The target was the RNA polymerase sigma-24 subunit (ECF subfamily) from Actinomycetes.

Target sequence: MDGQARLEEFADYAAARQSHLKRTAFLLCGDWHEAQDLTQTALLNLCKAWPRAKRADSIDAYAQKTLINAYLGGRRKRIREREVHAAVAVTATPFAREDQPDLRLALLAALAELPPRGRAVVVLRFWADFSIEATAAALECSTGNVKSHSSRALVRLRELLGDSLADFEYSREGGQR

Starting antibody Fv, numbered sequentially along each chain: VH: EVQLVESGGGLIQPGGSLRLSCVVSGFPFRYSVMSWIRQAPGKGLEWVSVIFIANPTKYADSVKGRFTISRDSSQNTLYLQMNSLRAEDTAVYYCARSNRVLDAWGQGTLVTVSS VL: DIQMTQSPSPLSASVGDRVTITCQASQDIDDELNWYQQKPGKAPKLLIHDADILEAGVPSRFSGSGSGTDFTFTISSLQPEDIATYYCQQDYTLPGTFGGGTKVEIK

All structures and binding outcomes described here were computed, not measured.

## Design 1: heavy Y31→F

Heavy Y31→F, in CDR-H1, left predicted binding unchanged. Phenylalanine still rested against target L105 and A106 but lacked the hydroxyl that had hydrogen-bonded to target D102, suggesting that this bond contributed little. The starting antibody remained the template, the best design so far and the basis for the next.

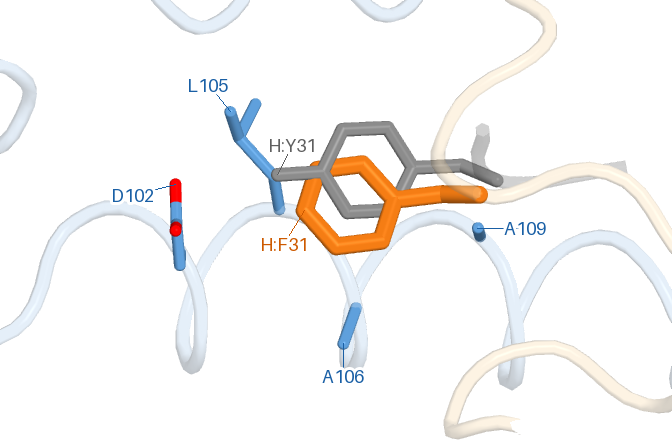
Heavy Y31→F, with the old side chain gray, the new one orange, and target D102, L105, A106 and A109 blue. Each close-up shows one of several predicted models, with close polar atoms joined by dashes; only those that persist from model to model count as bonds in the text.

## Design 2: light E55→M and Y92→D

Light E55→M and Y92→D together reduced predicted binding. Light E55, in CDR-L2, had no consistent partner, whereas light Y92, in CDR-L3, had lain against target R152 and made backbone hydrogen bonds to R152 and R156. Losing the ring may have mattered, but the variant could not be placed reliably on the target.

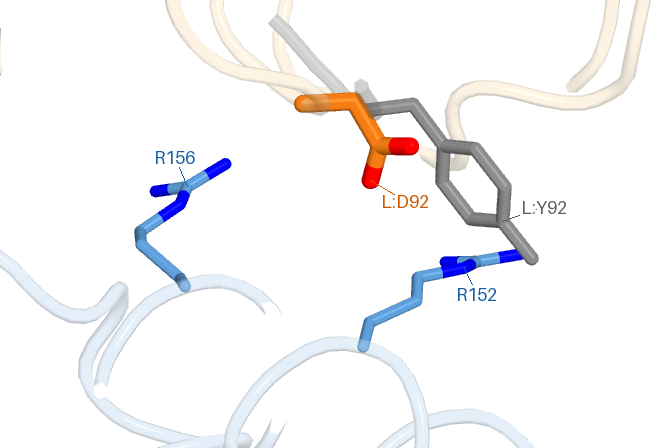
Light Y92→D with target R152 and R156.

## Design 3: heavy N99→K, light Y92→S

Predicted affinity fell with heavy N99→K and light Y92→S. Heavy N99, in CDR-H3, had only grazed target R82, E83 and E113. Lysine added positive charge near that arginine, while serine removed the ring beside target R152. Either could have hurt, and the new contacts were uncertain.

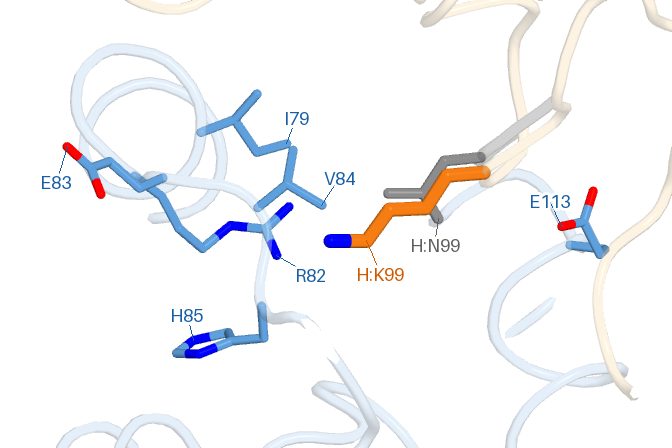
Heavy N99→K with target R82, E83 and E113.

## Design 4: heavy N99→I, light Y92→N

Combining heavy N99→I with light Y92→N gave weaker predicted binding. No dependable pose emerged. Aspartate, serine and asparagine all lack tyrosine's broad face for packing against target R152, a plausible common cause, although none was tested alone.

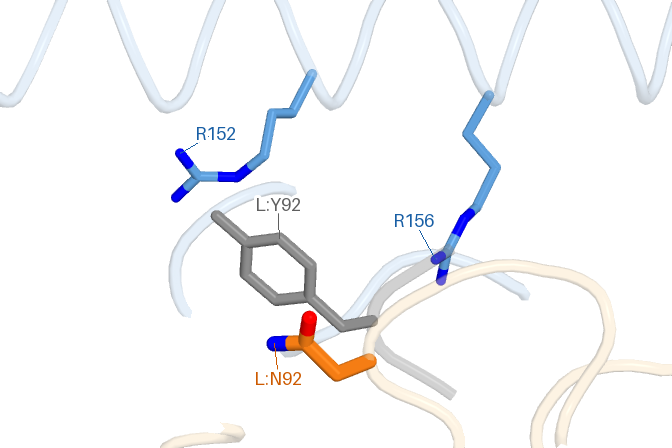
Light Y92→N with target R152 and R156.

## Design 5: light D50→E

With light D50→E, in CDR-L2, predicted binding stayed about the same. Aspartate had brushed target R75, and the longer glutamate brushed R76 and P116 instead. Both acids remained marginal to the interface, and the template was kept.

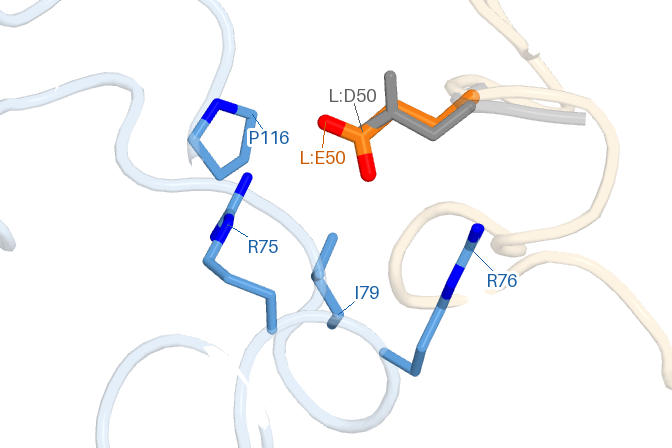
Light D50→E with target R75, R76 and P116.

## Design 6: heavy S98→R

Heavy S98→R, in CDR-H3, improved predicted binding. Serine had hydrogen-bonded to target E113; the longer, positive arginine both packed against it and formed a salt bridge. That pairing apparently outweighed the like charge of nearby target R156. Elsewhere, light Y92 gained a hydrogen bond to target R152, and heavy P28 left target A87. This design became the template.

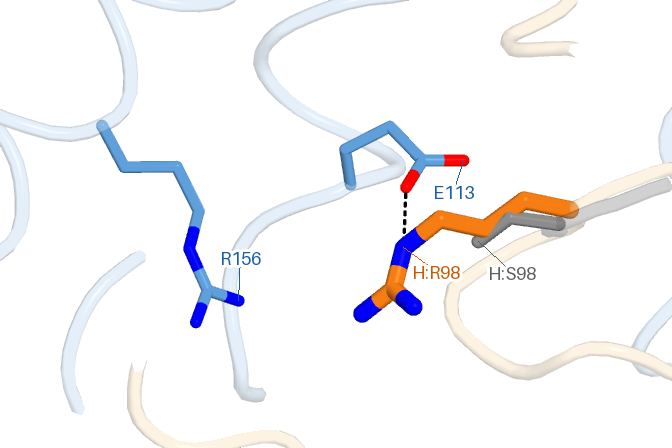
Heavy S98→R with target E113 and R156.

## Design 7: heavy Y31→R, light I53→L

Predicted affinity held steady after heavy Y31→R and light I53→L. Arginine formed a salt bridge with target D102 and still touched L105 but lost A106, possibly an even trade. In CDR-L2, leucine met target R76 as isoleucine had. Neither substitution was retained.

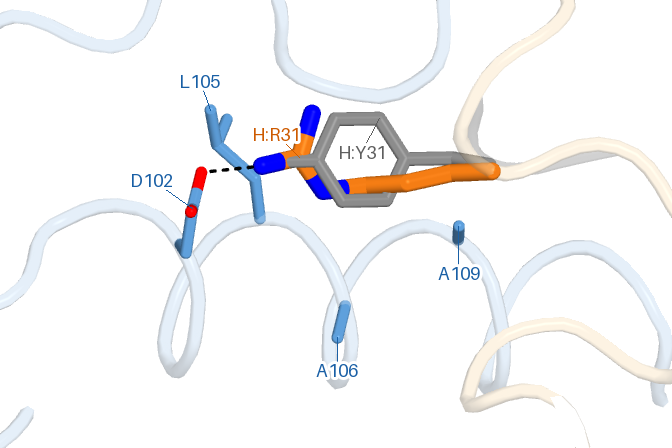
Heavy Y31→R with target D102, L105 and A106.

## Design 8: heavy A54→P and R100→Y

Heavy A54→P and R100→Y gave stronger predicted binding. In CDR-H3, heavy R100 had sat near the like-charged target R119. Tyrosine removed that likely repulsion, preserved the contacts with target E113 and L114, and added packing against I79 and P115.

In CDR-H2, proline, which has no backbone NH, gave up alanine's backbone hydrogen bond with target L160 and its contact with L161. The pose also shifted, and heavy N99 gained a hydrogen bond to target R82. The substitutions' effects could not be separated, and both entered the template.

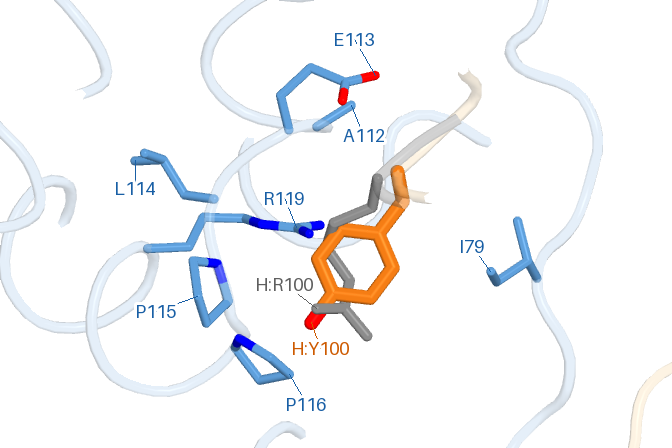
Heavy R100→Y with target I79, E113, L114, P115 and R119.

## Design 9: heavy F52→Y

Predicted binding was unchanged by heavy F52→Y, in CDR-H2. The ring stayed against target E159 and L160, and its new hydroxyl bonded to E159. Losses elsewhere, including a salt bridge between light D31 and target R75, may have offset the gain. The template stood.

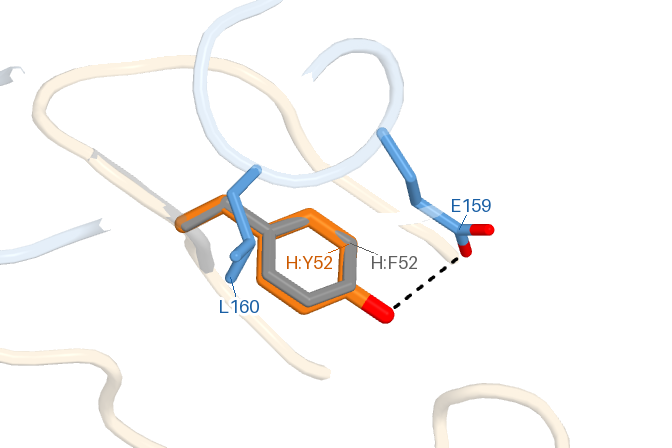
Heavy F52→Y with target E159 and L160.

## Design 10: heavy P28→I and F52→L

Heavy P28→I and F52→L made the antibody less likely to bind, by the model. In CDR-H1, proline had leaned on target V84, whereas isoleucine scarcely reached A86. Leucine kept target L160 but, lacking the broad ring, lost E159. The pose moved and heavy N99 lost its hydrogen bonds, so the cost may have been spread across several loops.

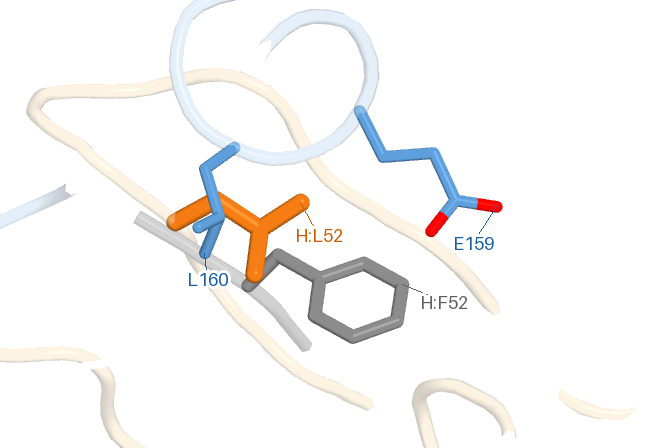
Heavy F52→L with target E159 and L160.

## Design 11: light E32→V and H49→W

Predicted affinity fell sharply with light E32→V and H49→W. Light E32, in CDR-L1, had touched target P115 and formed salt bridges with R152 and R156, which valine cannot make. In the framework, tryptophan may have been too bulky where histidine had met target I79. No trustworthy pose was available to distinguish these explanations.

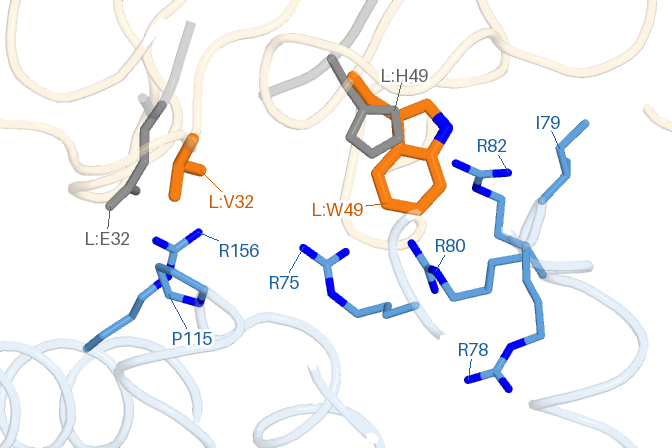
Light E32→V and H49→W with target I79, P115 and R156.

## Design 12: heavy N99→V, light Y92→D

Heavy N99→V with light Y92→D greatly reduced predicted binding. In this template, heavy N99 hydrogen-bonded to target R82 and the backbone of R80, which valine's side chain cannot do. Aspartate offered a complementary charge to target R152 but removed the ring against it. Both losses were plausible causes, though the new arrangement was unresolved.

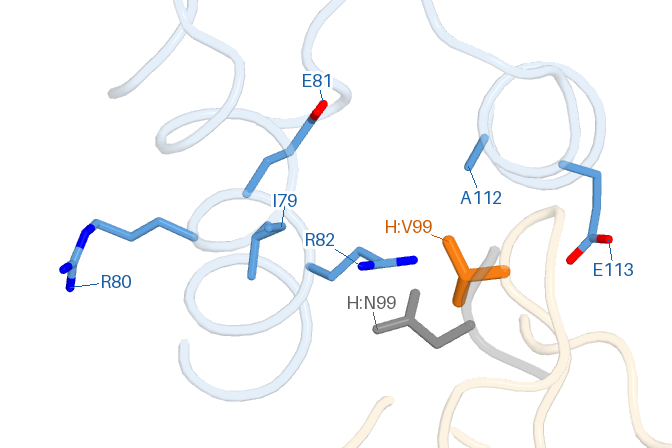
Heavy N99→V with target R80 and R82.

## Design 13: heavy Y31→V, light D91→S

After heavy Y31→V and light D91→S, predicted binding was much weaker. Valine may have been too short to cover target L105, which tyrosine, phenylalanine and arginine had all reached. Light D91, in CDR-L3, had bonded to target R156 through its backbone; serine could do likewise but lacks the negative charge. Without a reliable pose, the cause stayed open.

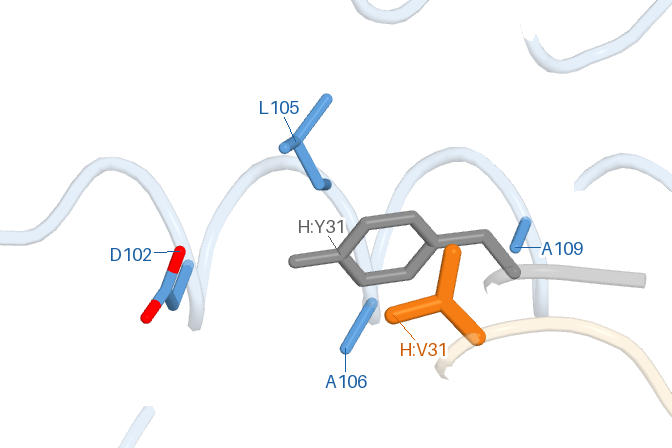
Heavy Y31→V with target D102, L105 and A106.

## Design 14: heavy F52→N and N99→L

Heavy F52→N and N99→L lowered predicted affinity. Asparagine still touched target L160 but replaced ring packing against E159 with a hydrogen bond to its backbone. Leucine exchanged hydrogen bonds to target R80 and R82 for packing against R82 and E83, probably a poor setting for a nonpolar side chain.

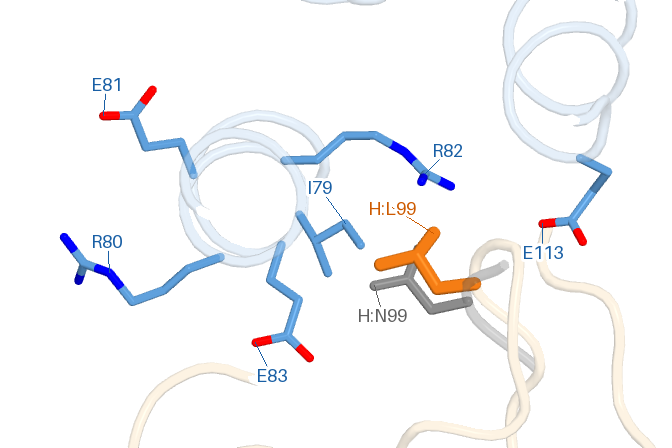
Heavy N99→L with target R80, R82 and E83.

## Design 15: heavy N99→D

On its own, heavy N99→D reduced predicted binding. Aspartate formed a salt bridge with target R82 but lost the bond to the R80 backbone and brought negative charge close to E113. Heavy Y100 also lost target I79. A neutral amide seemed better suited to this mix of charges.

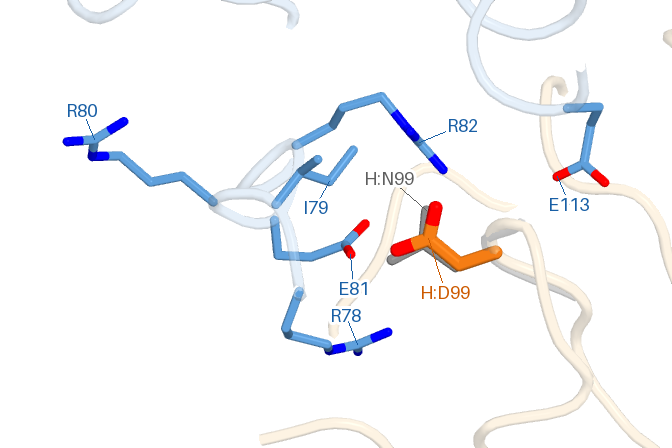
Heavy N99→D with target R80, R82 and E113.

## Design 16: heavy P54→M

Heavy P54→M left predicted affinity about level. Where proline had made no lasting contact, methionine reached target A106, L161 and S164 and restored the backbone bond with L160. However, the pose shifted, breaking heavy N99's hydrogen bonds and heavy R97's salt bridge with target E81. Gains and losses apparently cancelled, and proline stayed.

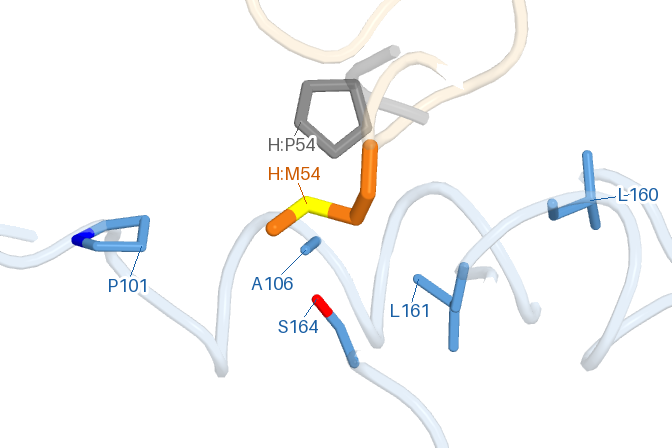
Heavy P54→M, with the old binder laid onto the new pose, beside target A106, L160, L161 and S164.

## Design 17: heavy F52→Y, light H49→Q

Predicted affinity rose with heavy F52→Y and light H49→Q. Tyrosine again added a hydrogen bond to target E159, while glutamine touched target I79 as histidine had. The pose shifted, bringing light D52, I53 and L54 into new contacts with target R76, I79 and R80, respectively, although heavy N99 lost its bond to R80.

Because the tyrosine alone had been neutral in design 9, glutamine appeared to make the difference, by itself or in combination, perhaps by letting CDR-L2 settle closer. Both substitutions were kept.

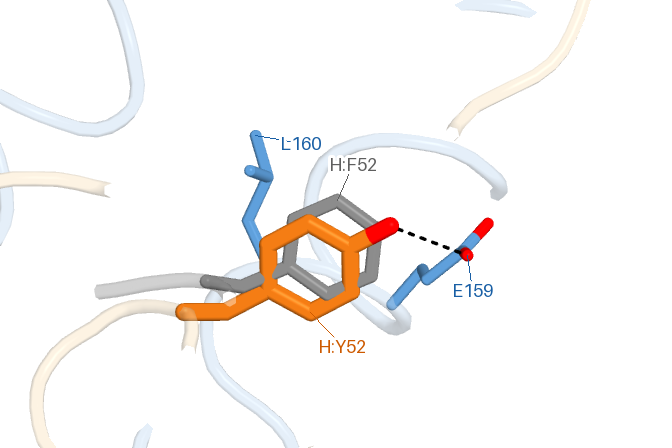
Heavy F52→Y beside target E159 and L160.

## The final design

Design 17 was the best overall, with far stronger predicted binding than the start. It carried heavy F52→Y, A54→P, S98→R and R100→Y, plus light H49→Q.

Final sequence: VH: EVQLVESGGGLIQPGGSLRLSCVVSGFPFRYSVMSWIRQAPGKGLEWVSVIYIPNPTKYADSVKGRFTISRDSSQNTLYLQMNSLRAEDTAVYYCARRNYVLDAWGQGTLVTVSS VL: DIQMTQSPSPLSASVGDRVTITCQASQDIDDELNWYQQKPGKAPKLLIQDADILEAGVPSRFSGSGSGTDFTFTISSLQPEDIATYYCQQDYTLPGTFGGGTKVEIK

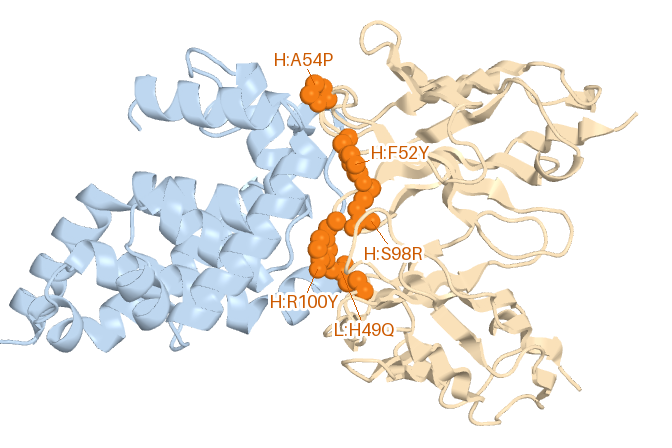
The final complex, with the target pale blue, the binder pale orange and side chains that differ from the start as orange spheres.

## What the predictions favored

In CDR-H3, the predictions favored arginine at heavy 98 to pair with target E113, the only gain from a lone substitution. They also favored a neutral aromatic at heavy 100 against target L114 and P115, tested only alongside proline at heavy 54. Heavy 52 suited an aromatic ring over target E159 and L160, while heavy 31 accepted large side chains that reached target L105. Hydrophobic heavy I53, never varied, lay against target A106, A109, A110, L160 and L161.

The light chain faced an arginine-rich surface. The favored design kept acidic light E32 and D91 and aromatic light Y92 near target R152 and R156, and placed glutamine at light 49 beside target I79.

The predictions argued against aspartate at heavy 99 and, less directly, against its other replacements. Paired substitutions also warned against removing the rings at heavy 52 or light 92, neutralizing light 32 or 91, shortening heavy 31 or enlarging light 49. An added salt bridge or hydrogen bond did not guarantee better predicted binding; neighboring charges and contacts lost elsewhere seemed to matter too.